# Antibody Fv substitutions against the endoribonuclease YoeB

Target, YoeB from Lactobacillaceae: MNNWHVQAVKSARKDLKKARQSNLNRALMEIIDTLRTNPYAQTQSFEKLTPPAAGKYSRRLNSQHRVVYIIDIPSHTVTILSAWSHYE

Starting Fv: VH: QVQLVQSGAEVKKPGSSVKVSCKAFGGTFSNLVISWVRQAPGQGLEWMGRIIIIFGTTNYAQKFQGRVTLIADKSTNTAYMELSSLRSEDTAVYYCAGIDPSTDGFPFYIWGQGTMVTVSS VL: DIQMTQSPSSLSASVGDRVTITCRASQGIGYNLAWYQQKPEKAPKSLIYAADILQSGVPSRFSGSGSGTDFTLTISSLQPEDFATYYCQQTYTLPLTFGGGTKVEIK

Here is the predicted structure of the unmutated complex.
């Protein structure tokens, strides 16, 4: 079991709180649990984003919203970069 | 703000083992991820493995698998690297390097001062 | 394992010179690259994380750039204290492999 430290950049924290207070709360909690156990799991429409060199990954909250994150191997940490779009 | 202080130089015979200590000061030891890196005389840096202290998880480079053991003792805030079945090519300076993922900002390694291990008959 | 090829292996430069050191990964590693400075008989010192983020206390004459497979460390105006060996390290996947080093010597 790969217990990962999961954190968020300051700019993403507002969107995470919004998602937690919405009908997407269960989907968000499932994604957070996945990130803690295996951030590479082939679930939740897992995707390595373009360009690949940027090292960003996403998982879908629903058809319109996604959680975007990076994985840091040296610190064993997942950092959430964004979680919610106002314009999609 | 964490500082890492390593044990002193050692001279060992082939076939024996060495246990190098790395004591943490000024941080929260359990938050650290400690990597071990060695450098043979006149050579570059070689990653040996790491320990994720909060989870007790270890990962080793395949070259050292079966010979290296990484240990954390939370009661003394000390990490250890034990290397067994020593050979002359294990003569190197051994470094511990720590990273605290829970600090604000971007995590950087804090390096210990290094421990010279000489393996000679 | 990801091989890190660092070039040049050594260089000679004068105080005030712009120095450029390159590092190439055998596969794409995103921005997952660190740079270290090491002086003789001293521990390595972290300079740069995530290809271009300077550690606190590192002079602004140091900069990093690149992504994917090709990375550069630049010292814009070399100072006497910068004569050292520089290492890159990929931080993308285990084992966390280092480049072979670049020794920067006084001309």
């Amino acid at each position: 079991m790969n217990n990962w430290h999961v954190q968020a950049v300051k700019s993403a924290r507002k969107d995470l709180k919004k998602a937690r207070q919405s009908n997407l709360n269960r989907a968000l909690m499932e994604i957070i649990d996945t990130l803690r156990t295996n951030p590479y799991a082939q679930t939740q429409s897992f995707e390595k984003l373009t360009p690949p060199a940027a090292g960003k990954y996403s998982r879908r909250l629903n058809s319109q919203h996604r959680v975007v994150y990076i994985i840091d191997i040296p610190s064993h940490t997942v950092t959430i970069l964004s979680a919610w779009s106002h314009y999609e | 703000q964490v500082q890492l202080v390593q044990s002193g130089a050692e001279v060992k015979k082939p076939g024996s083992s060495v246990k190098v200590s790395c004591k943490a000061f000024g941080g929260t030891f359990s938050n650290l991820v400690i990597s071990w890196v060695r450098q043979a005389p006149g050579q570059g840096l070689e990653w040996m493995g790491r320990i994720i202290i909060i989870f007790g998880t270890t990962n080793y480079a395949q070259k050292f698998q079966g010979r290296v053991t990484l240990i954390a003792d939370k009661s003394t805030n000390t990490a250890y690297m034990e290397l067994s079945s020593l050979r002359s090519e294990d003569t190197a300076v051994y470094y511990c390097a720590g990273i605290d993922p829970s600090t604000d900002g971007f995590p950087f390694y804090i390096w210990g001062q290094g421990t010279m291990v000489t393996v000679s008959s | 394992d990801i091989q890190m090829t660092q070039s040049p292996s050594s260089l000679s430069a004068s105080v005030g010179d712009r120095v450029t050191i390159t590092c190439r990964a055998s596969q794409g590693i995103g921005y997952n690259l660190a740079w270290y400075q090491q002086k003789p008989e001293k521990a390595p010192k972290s300079l740069i994380y995530a290809a271009d983020i300077l550690q606190s206390g590192v002079p602004s004459r140091f900069s990093g750039s690149g992504s994917g497979t090709d990375f550069t460390l630049t010292i814009s105006s070399l100072q006497p204290e910068d004569f050292a060996t520089y290492y890159c390290q990929q931080t993308y996947t285990l084992p966390l492999t280092f480049g072979g080093g670049t020794k920067v010597e006084i001309k």

The site considered here comprised the target's N-terminal stretch from Met1 to Gln7, the region from Lys48 to Tyr57, and the segment from Ile70 to Thr77. All structures and binding effects described below were computed, and none was measured.

The prefixes H: and L: mark the binder's heavy and light chains, and residues without a prefix belong to the target. Numbering is sequential along each chain. Each design was built on the best one so far, called the reference, and compared with it. The first reference was the starting Fv, which had no reliable placement on the target.

## 1. H:V33I + L:T91S + L:L96T

This design was inferior to the starting Fv by the score. It enlarged a side chain in CDR-H1 and put smaller, more polar ones at two CDR-L3 positions. Neither Fv could be placed with confidence, so contacts offered no explanation, and the reference stayed the same.

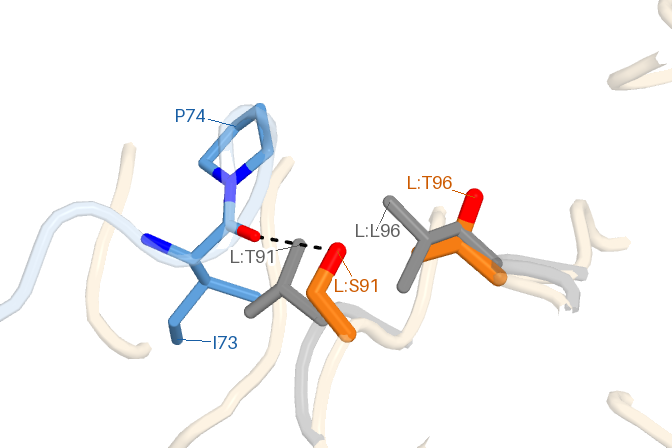
L:T91S and L:L96T near Ile73 and Pro74, with the old binder laid onto the new pose; close-ups show old side chains in gray, new ones in orange and target residues in blue. In every panel, a dashed line is a polar contact in that particular model; the text goes by what most predictions agree on, which may be fewer bonds.

## 2. L:G30D

With L:G30D, predicted binding was stronger. The Fv now took up a defined pose, in which L:Asp30 of CDR-L1 formed a salt bridge with Lys48 and rested against Ala53. Glycine had offered neither a side chain nor a charge, so the new ion pair plausibly helped to anchor the loop. This design became the reference.

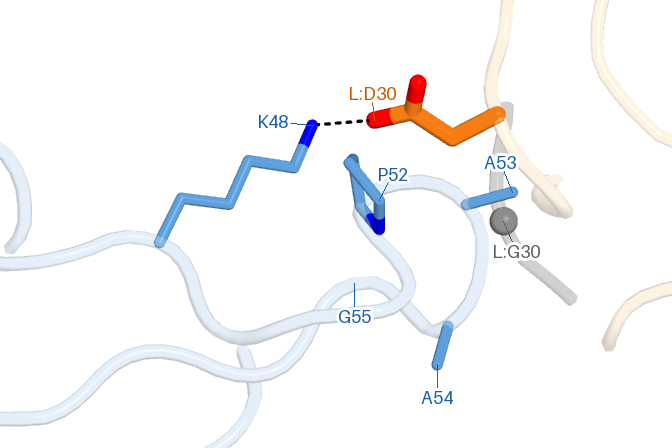
L:G30D with Lys48 and the stretch from Pro52 to Gly55.

## 3. H:V33H

Predicted affinity fell sharply with H:V33H. In the reference, H:Val33 of CDR-H1 lay against Ser75, whereas the variant had no dependable pose. Histidine is larger and more polar than valine, and probably fitted poorly so close to the target.

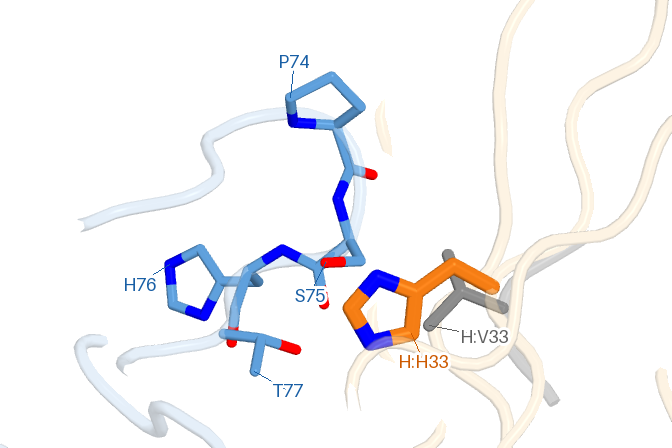
H:V33H laid onto the earlier design's pose, beside Pro74, Ser75, His76 and Thr77.

## 4. H:R50L + H:S102H + L:T91L

These substitutions brought a large predicted loss, and the placement became uncertain. H:Arg50 of CDR-H2 had hydrogen-bonded to the backbone of Ile73 and Pro74 and leaned on His76. L:Thr91 had sat against Pro74, while H:Ser102 of CDR-H3 only grazed Gln7. A leucine side chain cannot replace arginine's hydrogen bonds, which was one likely cost, although crowding at the other two positions could also have contributed.

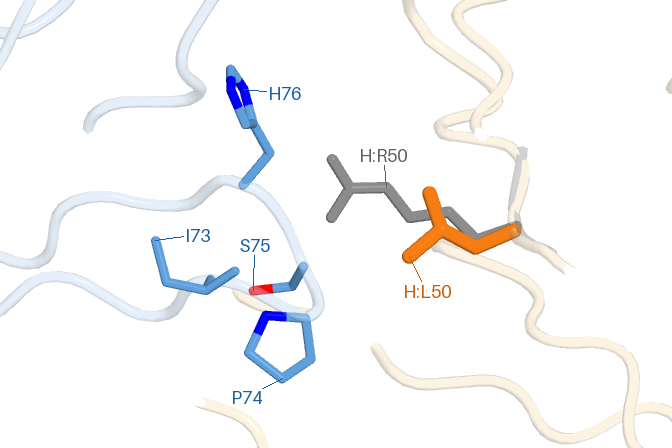
H:R50L laid onto the earlier design's pose, with Ile73, Pro74, Ser75 and His76.

## 5. H:I52A

The H:I52A design was far inferior by the score. H:Ile52 in CDR-H2 had packed against His76, and with alanine there the Fv no longer settled into a credible pose. Since nothing else was changed, the result suggested that nonpolar bulk against the histidine was an important support.

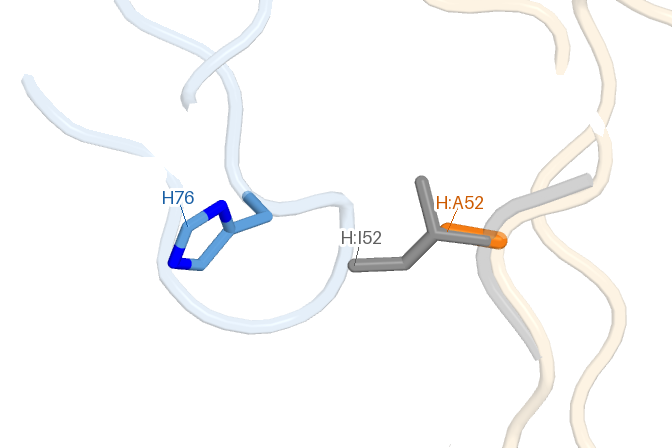
H:I52A laid onto the earlier design's pose, next to His76.

## 6. H:F55Y + H:P101R + H:F108T

The modelled interface deteriorated with this combination. H:Phe55 of CDR-H2 had covered Asn3, Trp4 and His5, but tyrosine kept only Asn3. In CDR-H3, H:Pro101 had lain against His5 and Thr77; arginine instead met His5 and Ser75, hydrogen-bonding to His5 through its own backbone and also to the backbone of Ser75. H:108 had no persistent target contact in either form.

Elsewhere, H:Asp104 gained a salt bridge with Arg13, H:Gly105 a backbone hydrogen bond to Gln7, and H:Phe106 a contact with Ile70. However, L:Asp30 and L:Tyr31 both came away from Ala53. The added contacts apparently did not make up for the lost packing, and the design was set aside.

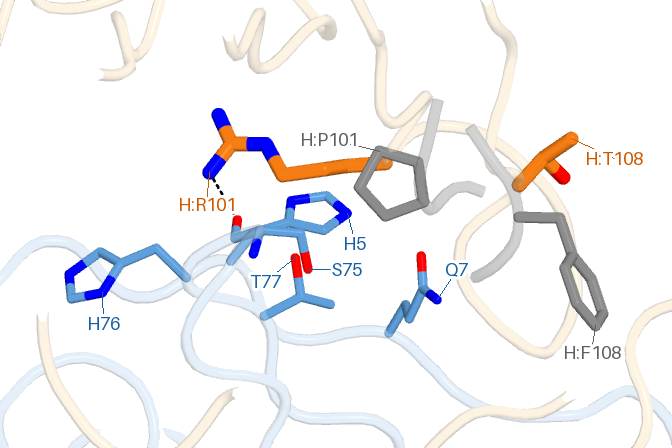
H:P101R and H:F108T, with His5, Gln7, Ser75, His76 and Thr77.

## 7. H:I54F + H:T57K + H:P101T

Predicted affinity rose with these substitutions. In CDR-H2, H:Ile54 had made no lasting contact, whereas phenylalanine reached His5. H:Thr57 had brushed Met1, and its lysine replacement had no regular partner. H:Thr101 kept the proline's contact with His5 and exchanged Thr77 for Ser75.

H:Arg50 lost its packing against His76, as did H:Tyr109 against Pro74. A better fit around His5 and Ser75 may have outweighed this, but no single substitution could be credited. All were carried into the new reference.

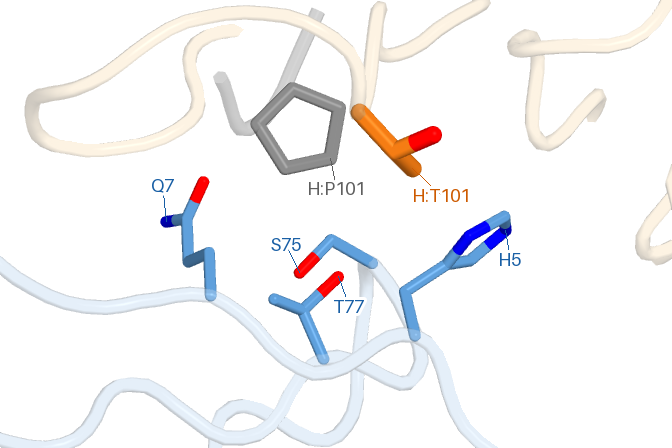
H:P101T with His5, Gln7, Ser75 and Thr77.

## 8. H:F54A

H:F54A left predicted binding essentially unchanged. Alanine made only a glancing contact with His5, where phenylalanine had packed against it. The ring therefore seemed dispensable, and was unlikely to explain the gain in design 7 by itself. The reference kept H:Phe54.

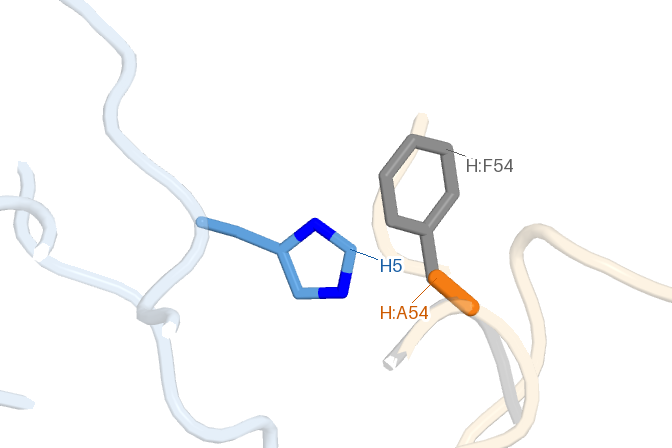
H:F54A beside His5.

## 9. H:I99L + H:T101R + L:D30N

Predicted binding was much weaker for this design, which had no trustworthy pose. H:Ile99 of CDR-H3 had fitted against Pro74 and Ser75, and H:Thr101 against His5 and Ser75. Leucine changed the branching at the first position, and arginine added length and charge at the second. Asparagine at L:30 removed the charge that had paired with Lys48. Any of these could have disturbed the interface.

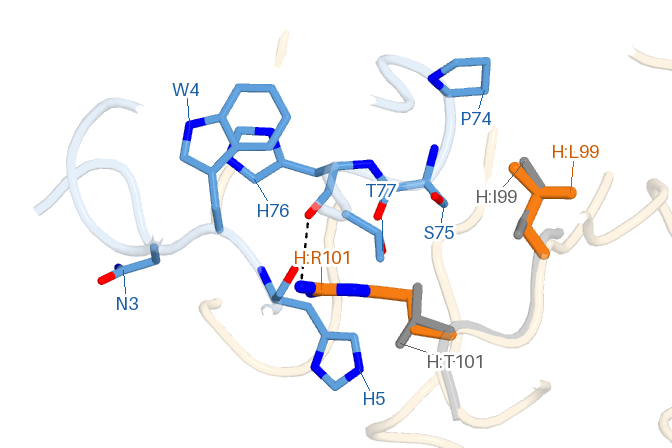
H:T101R and H:I99L, with Asn3 to His5 and Pro74 to Thr77.

## 10. H:F55I + H:Y109N + L:Y49V

The modelled interface deteriorated badly here, leaving the position of the Fv unresolved. H:Phe55 had spanned Asn3, Trp4 and His5, the framework residue L:Tyr49 had hydrogen-bonded to Asp72, and H:Tyr109 of CDR-H3 had lightly touched Pro74. Each aromatic ring gave way to a smaller side chain, and valine could not supply the hydrogen bond. Their separate costs remained unknown.

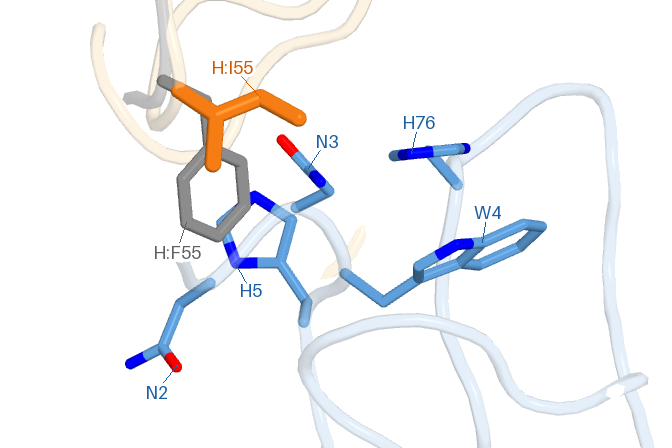
H:F55I laid onto the earlier design's pose, with Asn2, Asn3, Trp4, His5 and His76.

## 11. H:F55S

A large predicted loss followed H:F55S. Serine barely reached Asn3 and left Trp4 and His5, and neighbouring H:Phe54 also lost His5. H:Arg50 regained its packing on His76 and H:Thr101 added a backbone hydrogen bond to His5, but these did not compensate.

This single substitution pointed to a need for a broad nonpolar face at H:55. The tyrosine and isoleucine designs were consistent with a specific preference for phenylalanine, though both carried other changes.

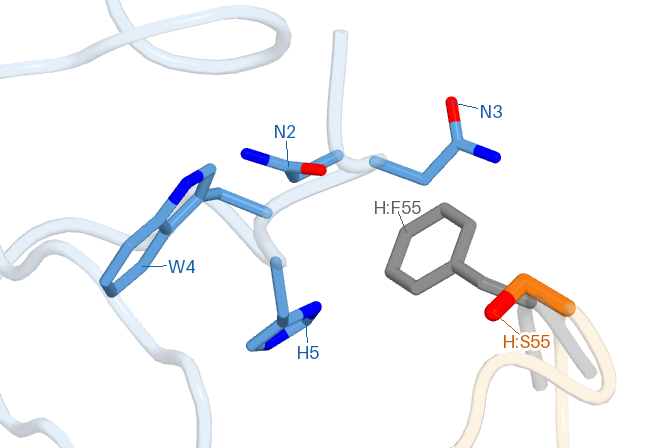
H:F55S with Asn2, Asn3, Trp4 and His5.

## 12. H:T101P + H:G105S + L:Y92F

By the score, this design was far inferior to the reference. The restored H:Pro101 kept His5, traded Ser75 for Thr77 and gained a backbone hydrogen bond to Gln7. H:105 had no stable contact before or after. In CDR-L3, L:Tyr92 had skimmed Lys48 and Ile73, while phenylalanine skimmed only Ile73.

H:Phe106 gained Asp72, but both H:Phe54 and H:Phe55 lost His5. Proline and serine may have restricted CDR-H3 and shifted the heavy chain, although the design did not separate their effects from that of L:Y92F.

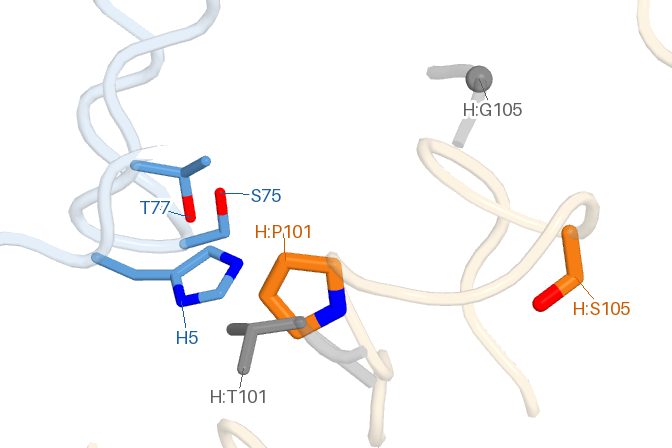
H:T101P and H:G105S, with His5, Ser75 and Thr77.

## 13. H:D104S + L:Y31L + L:Y49K

The modelled interface improved with this set. L:Lys49 formed a salt bridge with Asp72 in place of tyrosine's hydrogen bond. In CDR-L1, L:Leu31 preserved the backbone-to-backbone hydrogen bond with Ala53 and the packing on Ala54, though it no longer packed on Ala53. H:Ser104 gave up aspartate's salt bridge with Arg13 and just touched Gln7, while H:Tyr109 returned to Pro74.

Charge pairing at Asp72 was a plausible contributor, though it was not isolated, and the Arg13 bridge appeared expendable. This design became the reference.

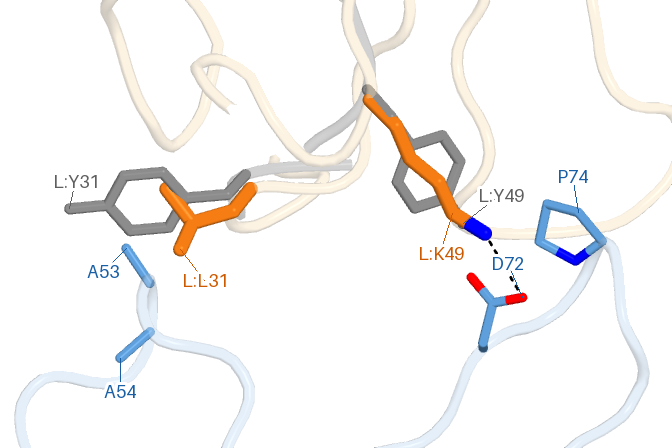
L:Y31L and L:Y49K, with Ala53, Ala54, Asp72 and Pro74.

## 14. H:T103D + L:D30E + L:L31I

Predicted affinity fell with these changes. L:Glu30 retained the salt bridge with Lys48 but lost aspartate's packing on Ala53 and Gly55. L:Ile31 stayed against Ala54 but lost the backbone hydrogen bond with Ala53. In CDR-H3, H:Asp103 made a backbone hydrogen bond to Gln7, which threonine had only brushed.

The longer acid and the β-branched isoleucine may have held CDR-L1 less snugly against the target. Keeping the charge was not enough in this combination, and the reference was retained.

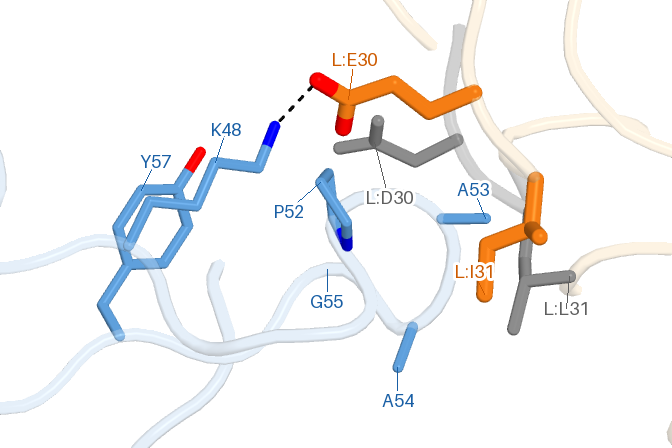
L:D30E and L:L31I, with Lys48, Pro52 to Gly55 and Tyr57.

## 15. H:I52S + H:I99L + H:Y109N

This combination gave much weaker predicted binding and no reliable pose. H:Ile52 had rested on His76, H:Ile99 on Pro74 and Ser75, and H:Tyr109 on Pro74, so every substitution altered packing on the same short segment. Shrinking H:52 was a likely cause, given design 5. H:I99L and H:Y109N had each appeared in another heavy predicted loss, but neither was tested alone.

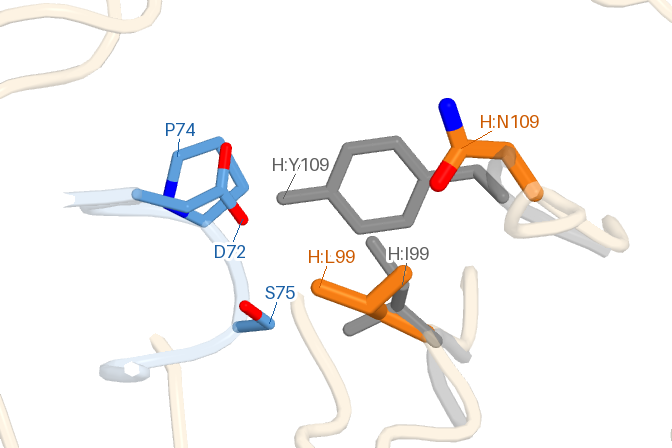
H:I99L and H:Y109N laid onto the earlier design's pose, with Asp72, Pro74 and Ser75.

## The resulting Fv

Design 13 was the best overall. It carried H:I54F + H:T57K + H:P101T + H:D104S + L:G30D + L:Y31L + L:Y49K and was far superior to the starting Fv by the score, with a moderately confident predicted interface.

Final Fv: VH: QVQLVQSGAEVKKPGSSVKVSCKAFGGTFSNLVISWVRQAPGQGLEWMGRIIIFFGKTNYAQKFQGRVTLIADKSTNTAYMELSSLRSEDTAVYYCAGIDTSTSGFPFYIWGQGTMVTVSS VL: DIQMTQSPSSLSASVGDRVTITCRASQGIDLNLAWYQQKPEKAPKSLIKAADILQSGVPSRFSGSGSGTDFTLTISSLQPEDFATYYCQQTYTLPLTFGGGTKVEIK

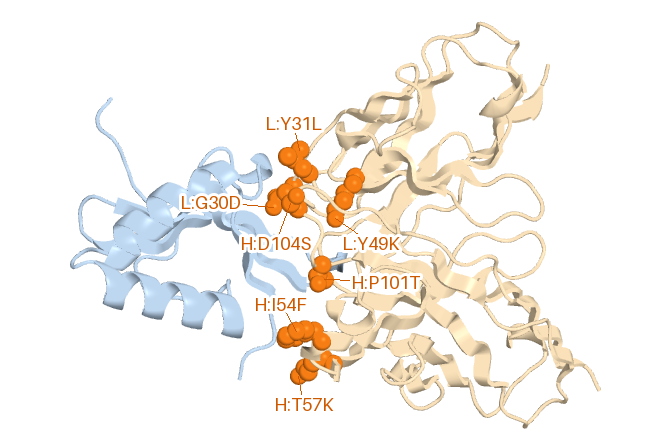
The whole final complex, with the target in pale blue, the binder in pale orange and side chains that differ from the start as orange spheres.

## What the target wants from a binder

The predictions favored close packing around Ile73 to His76. H:Val33 met Ser75, H:Ile52 met His76, and H:Ile99 met Pro74 and Ser75. H:Tyr109, L:Thr91 and L:Leu96 gathered around Pro74, and L:Leu94 lay against Ile73. H:Arg50 added hydrogen bonds to the Ile73 backbone and to His76. Single substitutions argued specifically for a compact side chain at H:33 and nonpolar bulk at H:52.

At the target's N-terminus, the models favored phenylalanine at H:55, spanning Asn2 to His5. Threonine suited H:101, between His5 and Ser75, while H:54 tolerated alanine.

On the light chain, they favored aspartate at L:30 facing Lys48, the only gain traced to one substitution. With less certainty, they also favored lysine at L:49 facing Asp72, and a residue at L:31 that preserved the backbone hydrogen bond to Ala53.

The clearest changes to avoid were histidine at H:33 and small side chains at H:52 or H:55. New polar contacts near Gln7 or Arg13 did not rescue predicted binding when packing around His5 or Ala53 was lost.